# Mutating a minibinder against an IS200-like transposase domain

The target is a bacterial transposase IS200-like domain-containing protein: MGIRRSSHARYEIWYHFAWGTKYRKKVFKEKGTREEVKQLFREIAGHYDLEIKEMEVLSDHVHCLVSAPPRIAPARIVQILKSVSTKKLFERFTWLQGYYWGGEVWIGGYFMRTVGTGITKERIAEYIEEQSEEEI

The starting binder has 64 residues: MKKLLKYLESIPDDAKLDLSFNYDDDDGDASFNLLVEYPDGKRVSRKYFVNDDGEIVTVSETVR

Backbone model:
Amino acid sequence: MGIRRSSHARYEIWYHFAWGTKYRKKVFKEKGTREEVKQLFREIAGHYDLEIKEMEVLSDHVHCLVSAPPRIAPARIVQILKSVSTKKLFERFTWLQGYYWGGEVWIGGYFMRTVGTGITKERIAEYIEEQSEEEI
Amino acid sequence: MKKLLKYLESIPDDAKLDLSFNYDDDDGDASFNLLVEYPDGKRVSRKYFVNDDGEIVTVSETVR
Repeated sequence: MGIRRSSHARYEIWYHFAWGTKYRKKVFKEKGTREEVKQLFREIAGHYDLEIKEMEVLSDHVHCLVSAPPRIAPARIVQILKSVSTKKLFERFTWLQGYYWGGEVWIGGYFMRTVGTGITKERIAEYIEEQSEEEI
Repeated sequence: MKKLLKYLESIPDDAKLDLSFNYDDDDGDASFNLLVEYPDGKRVSRKYFVNDDGEIVTVSETVR
């Protein structure tokens, strides 16, 4: 069997995500650093069954097009990318501690937009509920 | 958010949906924008602004 879209119908839903660096600091000024950060995100995605179609790292924010199996909510996607990358970024780029003393490199918020026609009312409802619930 | 979820339930299954979300933790405000394209081509966008407590404080709507 040649190369197949082995789950081509599985990943009908794509998300654009964007988020910034903490305090909007321009910590990724070097093109080489930005390329290393892109590679880091692609490696993370490979470990978590995420597919990154496009990834752009700018000096103070990230922009990406991502899909995942339907059981992975979009809020979980962004959580994985942010939290795992934070750990790896501080390990890889120790100079980041000069900018971020509290161990956070990313802002807490994010932008998300669904892309394509595969998203369902049920998926949207789940996402909305996840964003608004405060569990005790 | 019950208002947004109830609106979502009212949308026919054959309409096309597009959701966007934006949250900036510096401002504490969040927004959802739900775009609905009906089979006849009508497009309705509703934007819901949400405060830190998860309450909808403003709703705006555009029909095309």

The site combines a strand and a helix. The binder's first strand pairs with the target's through backbone hydrogen bonds to Tyr110, Met112 and Thr114, while its helix and sheet cover the target helix from Lys121 to Ser132. Residues numbered above 100 always belong to the target, and the rest are the binder's unless stated.

All structures and binding outcomes here come from computation rather than measurement. Each design is compared with the running best, initially the starting binder.

## Design 1: L5W, Y23V, F32T

Leu5 and Phe32 rest on the target helix around Ile128, and Tyr23 lies against Gly109. What happens when the first grows and the others shrink?

Prediction: Little change is expected, so the starting binder stays. Trp5 shifts toward Lys121, Thr32 gives up Tyr127 and Gln131, and Val23 keeps the backbone bond to Tyr110. Gains and losses may cancel.

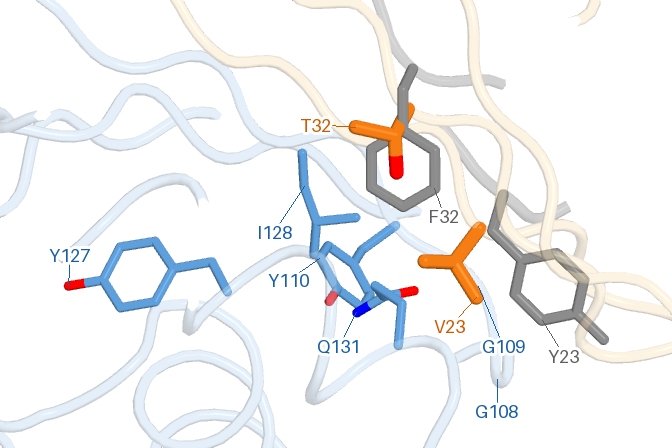
Y23V and F32T near Tyr110 and Ile128, with old side chains gray, new ones orange and target residues blue. Dashes in these pictures mark polar contacts in a single prediction; the text follows the consensus of the predictions, so the two can differ.

## Design 2: L17Y, S20W

On the first strand, Leu17 touches Lys121 and Ile124, while Ser20 faces Phe111 and Arg113. How do two aromatic rings fare here?

Prediction: They are expected to hurt. The model cannot place this binder reliably, so crowding by the rings is only a guess.

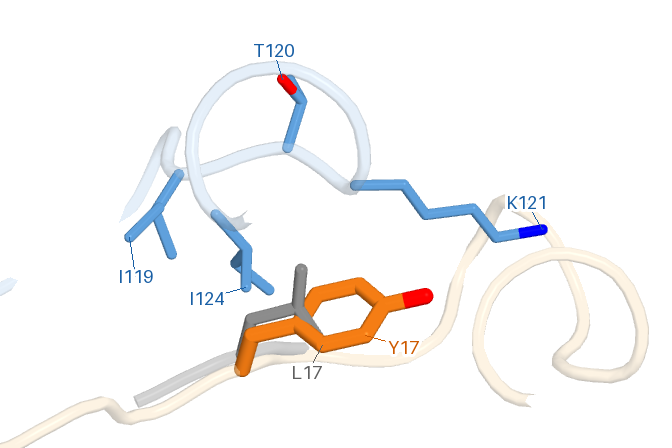
L17Y beside target Ile119, Lys121 and Ile124.

## Design 3: D18W, L19D, L34Q

Asp18 forms a salt bridge with Arg113, Leu19 sits among Met112, Ile124 and Tyr127, and Leu34 grazes Ile124. What if polar and nonpolar character are exchanged?

Prediction: This is expected to hurt badly. No dependable bound structure emerges, but burying aspartate's charge in a hydrophobic patch is a plausible cost.

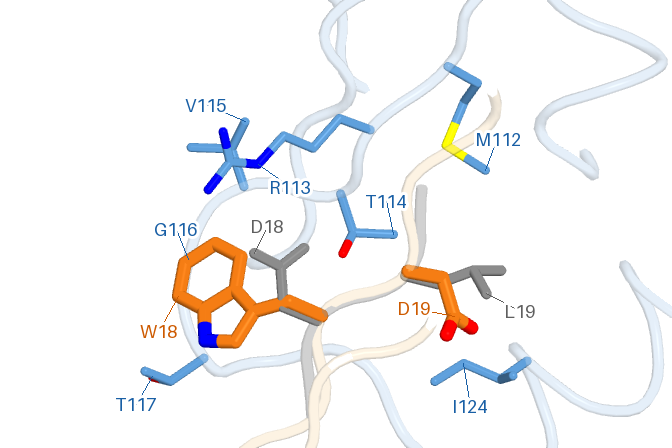
L19D and D18W laid onto the earlier design's pose, near Met112, Arg113 and Ile124.

## Design 4: D18E, F21Y

Asp18 bonds to Arg113 and Thr114, and Phe21 nestles among Tyr110, Met112, Tyr127 and Gln131. Do a longer acid and an added hydroxyl matter?

Prediction: The pair is expected to help and becomes the running best. Tyr21 keeps the ring's contacts and adds a hydrogen bond to Gln131, while Glu18 only leans on Arg113 in this model. The hydroxyl is a plausible contributor, though neither mutation is tested alone.

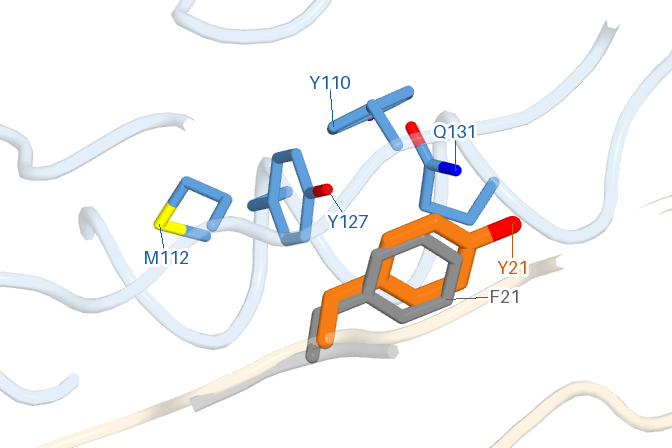
F21Y among target Tyr110, Met112, Tyr127 and Gln131.

## Design 5: L8F, F32Y

Helix residue Leu8 meets Lys121, Ile124 and Ala125, and second-strand Phe32 meets Tyr127, Ile128 and Gln131. What does enlarging both do?

Prediction: It is expected to hurt. Both keep their partners, but Leu5 loses Ile128 and Glu129, suggesting that the bulk nudges the binder's helix out of place.

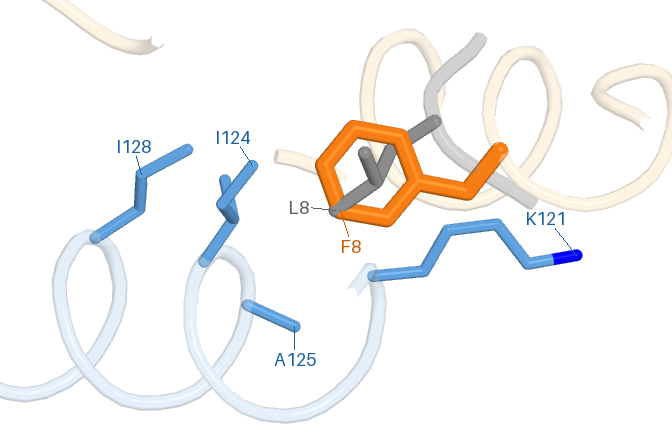
L8F against target Lys121, Ile124 and Ala125.

## Design 6: S20E, G54K, S60K

Ser20 touches Phe111 and Arg113, whereas loop residue Gly54 and fourth-strand Ser60 have no lasting target contact. What comes of charging all three?

Prediction: Together they are expected to help, and all three join the running best. Glu20 keeps serine's neighbors, Lys54 reaches Ser132 and Glu134, and Lys60 stays off the interface. Opposite charges meeting at Arg113 and Glu134 may explain the gain.

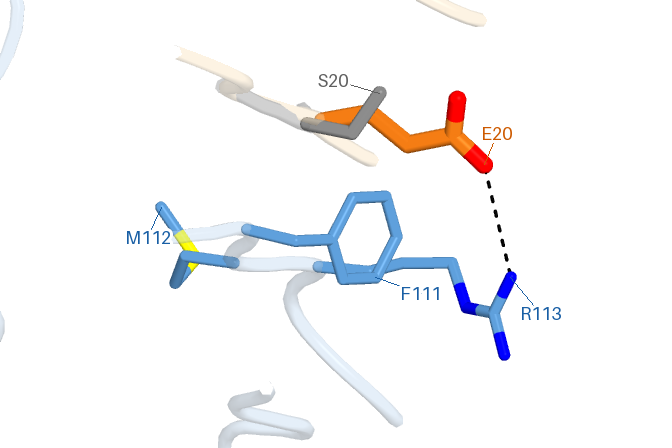
S20E beside target Phe111 and Arg113.

## Design 7: E9D, Y23F, L35F

The backbones of Glu9 and Tyr23 bond to Lys121 and Tyr110 respectively, while Leu35 has no regular target partner. Do a shorter acid and two phenylalanines shift the balance?

Prediction: The expected effect is neutral, and the mutations are dropped. Both backbone bonds survive, Phe23 loses Gly109, and Phe35 reaches Arg113. The hydroxyl of Tyr23 appears dispensable.

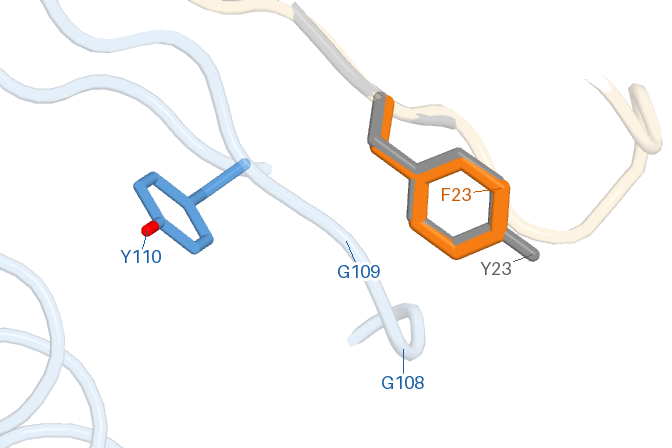
Y23F near target Gly109 and Tyr110.

## Design 8: Y21K, D25H

Tyr21 spans the target's strand and helix, and loop residue Asp25 bonds to Gly108 and target Lys22. How do lysine and histidine compare?

Prediction: They are expected to hurt severely. Lys21 keeps the strand contacts but loses Tyr127 and Gln131, and His25 lets go of the target. Losing either the ring or the salt bridge could be responsible.

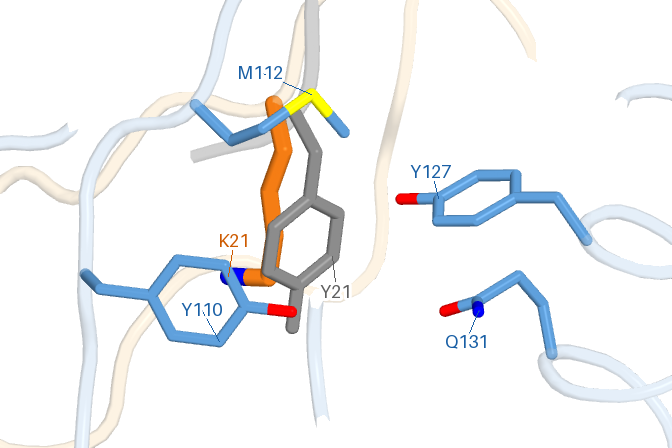
Y21K with target Tyr110, Met112, Tyr127 and Gln131.

## Design 9: E9A, L34M

Glu9 makes its backbone bond to Lys121, and second-strand Leu34 now rests on Ile124. What do alanine and methionine change?

Prediction: This pair is expected to hurt a great deal. Ala9 only brushes Lys121, Leu5 loses Glu129, and Met34 still meets Ile124. These small shifts do not explain so large a drop.

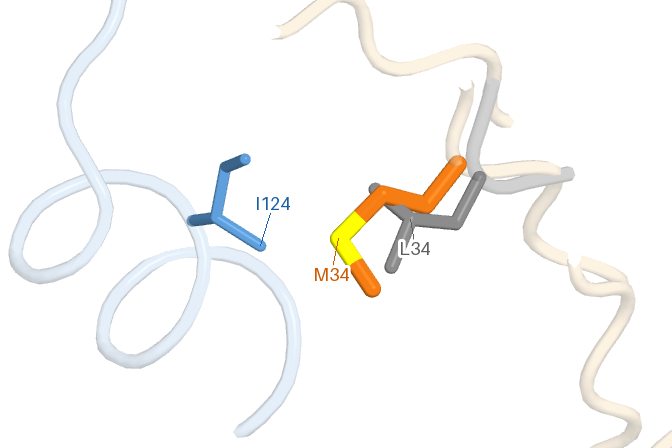
L34M beside target Ile124.

## Design 10: L5M, Y23N

Leu5 covers Ala125, Ile128 and Glu129, while Tyr23 pairs with Tyr110. What follows from a flexible methionine and a small amide?

Prediction: The change is expected to hurt. Met5 keeps only Ala125, while Asn23 preserves tyrosine's contacts. Since design 1 tolerates similar losses at position 5, asparagine's weak preference for strands may contribute.

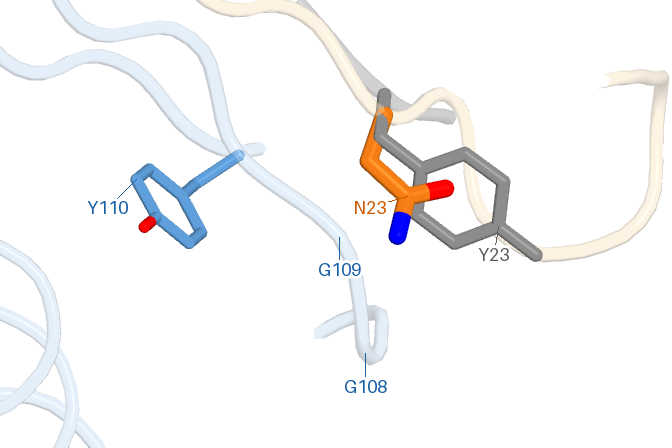
Y23N alongside target Gly108, Gly109 and Tyr110.

## Design 11: L4M, L5Q

Helix neighbors Leu4 and Leu5 both touch Ile128. What if both become unbranched, and one polar?

Prediction: Binding is expected to stay about level, leaving the running best unchanged. Both still reach Ile128, and Gln5 hydrogen-bonds to the backbone of Ala125, perhaps offsetting its lower hydrophobicity.

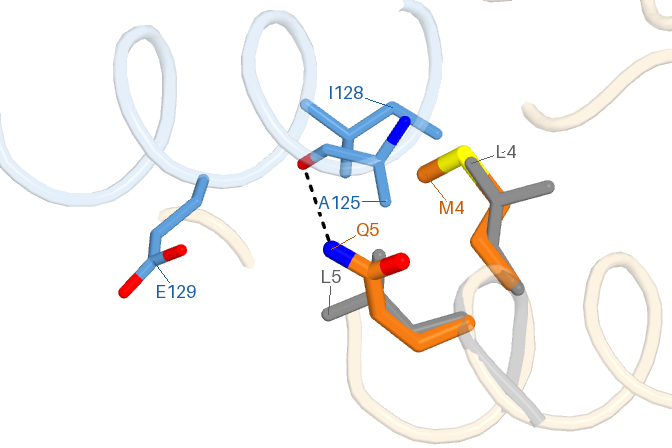
L5Q and L4M near target Ala125, Ile128 and Glu129.

## Design 12: E18I, L34H

In the running best, Glu18 forms a salt bridge with Arg113, and Leu34 contacts Ile124. How does the binder take a nonpolar residue at 18 and a polar ring at 34?

Prediction: The swap is expected to hurt sharply. Ile18 touches Arg113 but cannot pair with its charge, and His34 only skims Ile124 and Ile128. Each seems poorly matched to its surroundings.

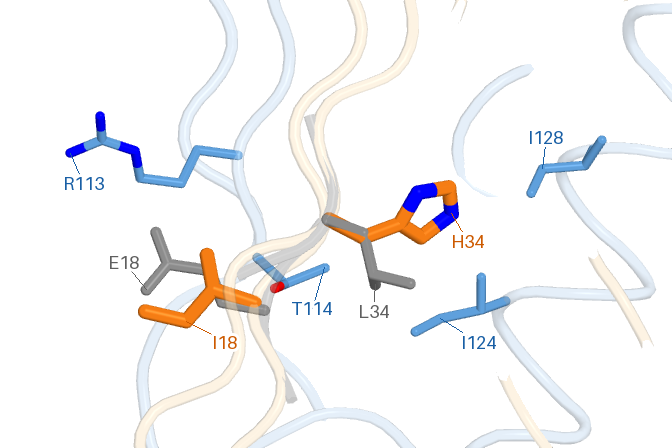
E18I and L34H with target Arg113, Ile124 and Ile128.

## Design 13: L8F, K54Y

Leu8 sits against Ile124 and Ala125, and Lys54 against Ser132 and Glu134. What do rings at both ends of the target helix do?

Prediction: They are expected to hurt greatly. Phe8 keeps its neighbors, and Tyr54 trades Glu134 for a bond to Gln131's backbone. Meanwhile Phe32 loses Tyr127 and Leu34 loses Ile124, hinting at looser central packing.

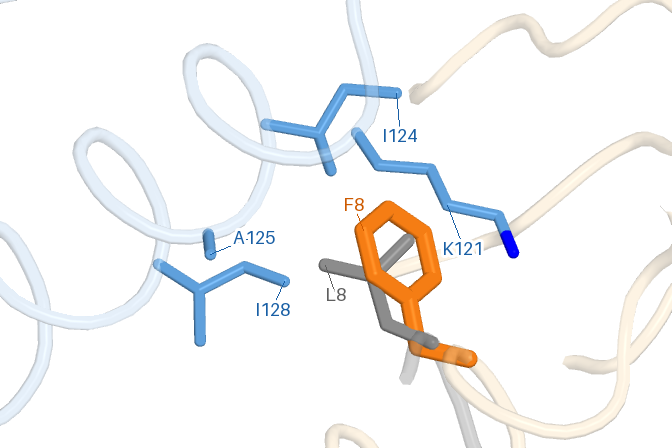
L8F facing target Ile124, Ala125 and Ile128.

## Design 14: L5F, L8F, K54Q

Leu5 and Leu8 share Ala125, and Lys54 lies by Glu134. What about two phenylalanines and a neutral amide?

Prediction: The trio is expected to hurt. Phe5 loses Ala125, and Gln54 moves from Glu134 to Glu133. Phe8 retains its contacts, yet every design containing it falls behind, making it a suspect even though it never appears alone.

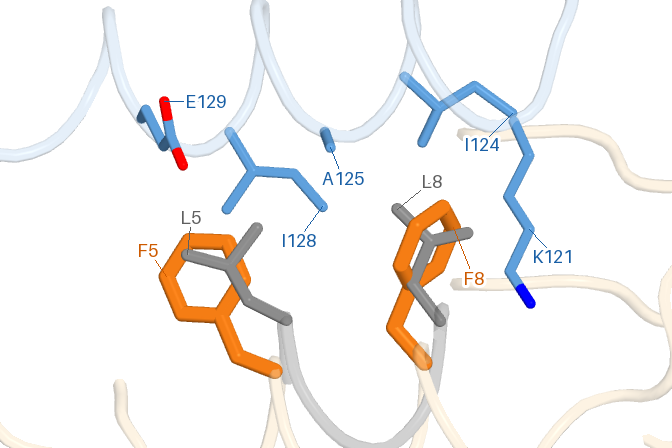
L8F and L5F along target Ile124, Ala125, Ile128 and Glu129.

## Design 15: L8R, L19V

Leu8 and Leu19 converge on Ile124, with Leu19 also touching Tyr127. What if one gains a charge and the other shortens?

Prediction: This is expected to hurt heavily. Arg8 leaves Ile124 and Ala125 to bond with Glu122's backbone, and Val19 holds Thr114 but loses Ile124 and Tyr127. Leu5 also disengages, so lost hydrophobic packing is the likely cause.

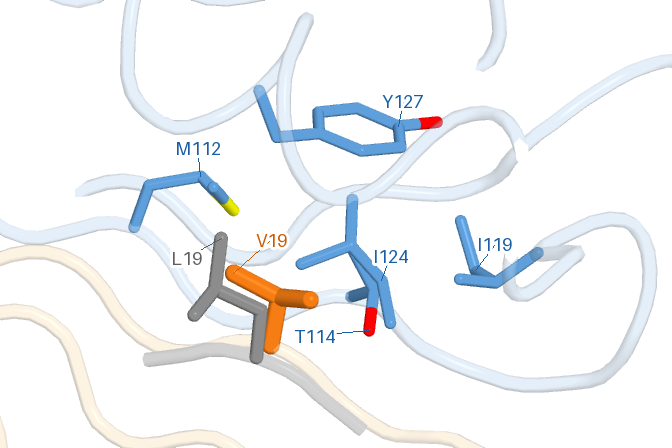
L19V near target Thr114, Ile124 and Tyr127.

## Design 16: K16R, D25E

At opposite ends of the first strand, Lys16 touches Thr117, and Asp25 engages Gly108 and target Lys22. Does extra length matter when the charges stay the same?

Prediction: It is expected to help, giving a new running best. Arg16 stays on Thr117. Glu25 keeps the salt bridge, reaches Ile107 and adds a backbone-to-backbone bond with Gly108. This may extend the strand pairing, although Arg16 could share the credit.

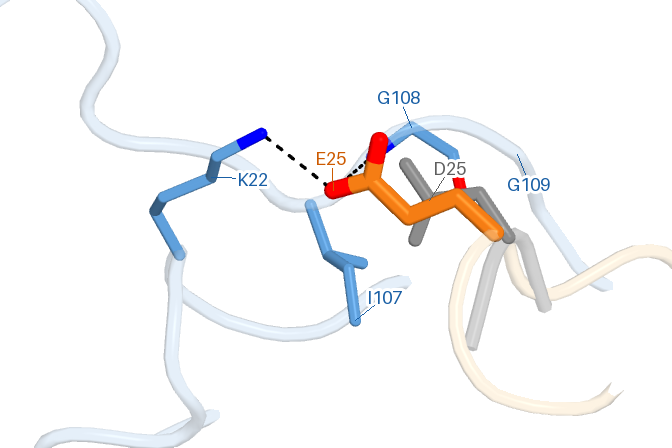
D25E with target Lys22, Ile107 and Gly108.

## The resulting binder

The overall best is design 16: MKKLLKYLESIPDDARLELEYNYDEDDGDASFNLLVEYPDGKRVSRKYFVNDDKEIVTVKETVR

It carries K16R, D18E, S20E, F21Y, D25E, G54K and S60K, and is predicted to bind far better than the starting binder.

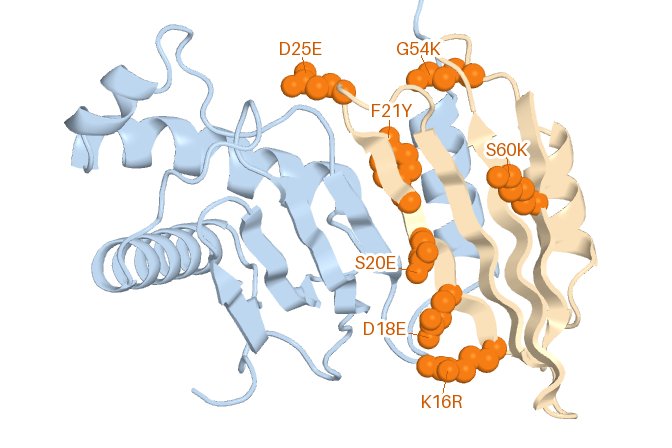
The final complex, with the target pale blue, the binder pale orange and mutated side chains as orange spheres.

## What this target wants

The predictions favor a binder strand paired through the backbones of positions 19, 21 and 23, continuing into the loop at 25. Acidic side chains suit the nearby positive charges: in the final model, Glu18 and Glu20 pair with Arg113, Glu25 with target Lys22, and Asp24 and Asp27 with target Arg24. At 21, tyrosine offers both a ring between strand and helix and a hydrogen bond to Gln131.

Around Ile124, the models prefer leucines at 8, 17, 19 and 34. Every design replacing one fares worse, though always alongside other mutations. Positions 4, 5, 23 and 32 accept some substitutions without a net gain. The predictions argue against putting rings, charges or polar groups into the leucine cluster, shortening Leu19, or removing the ring at 21 or the acids at 18 and 25.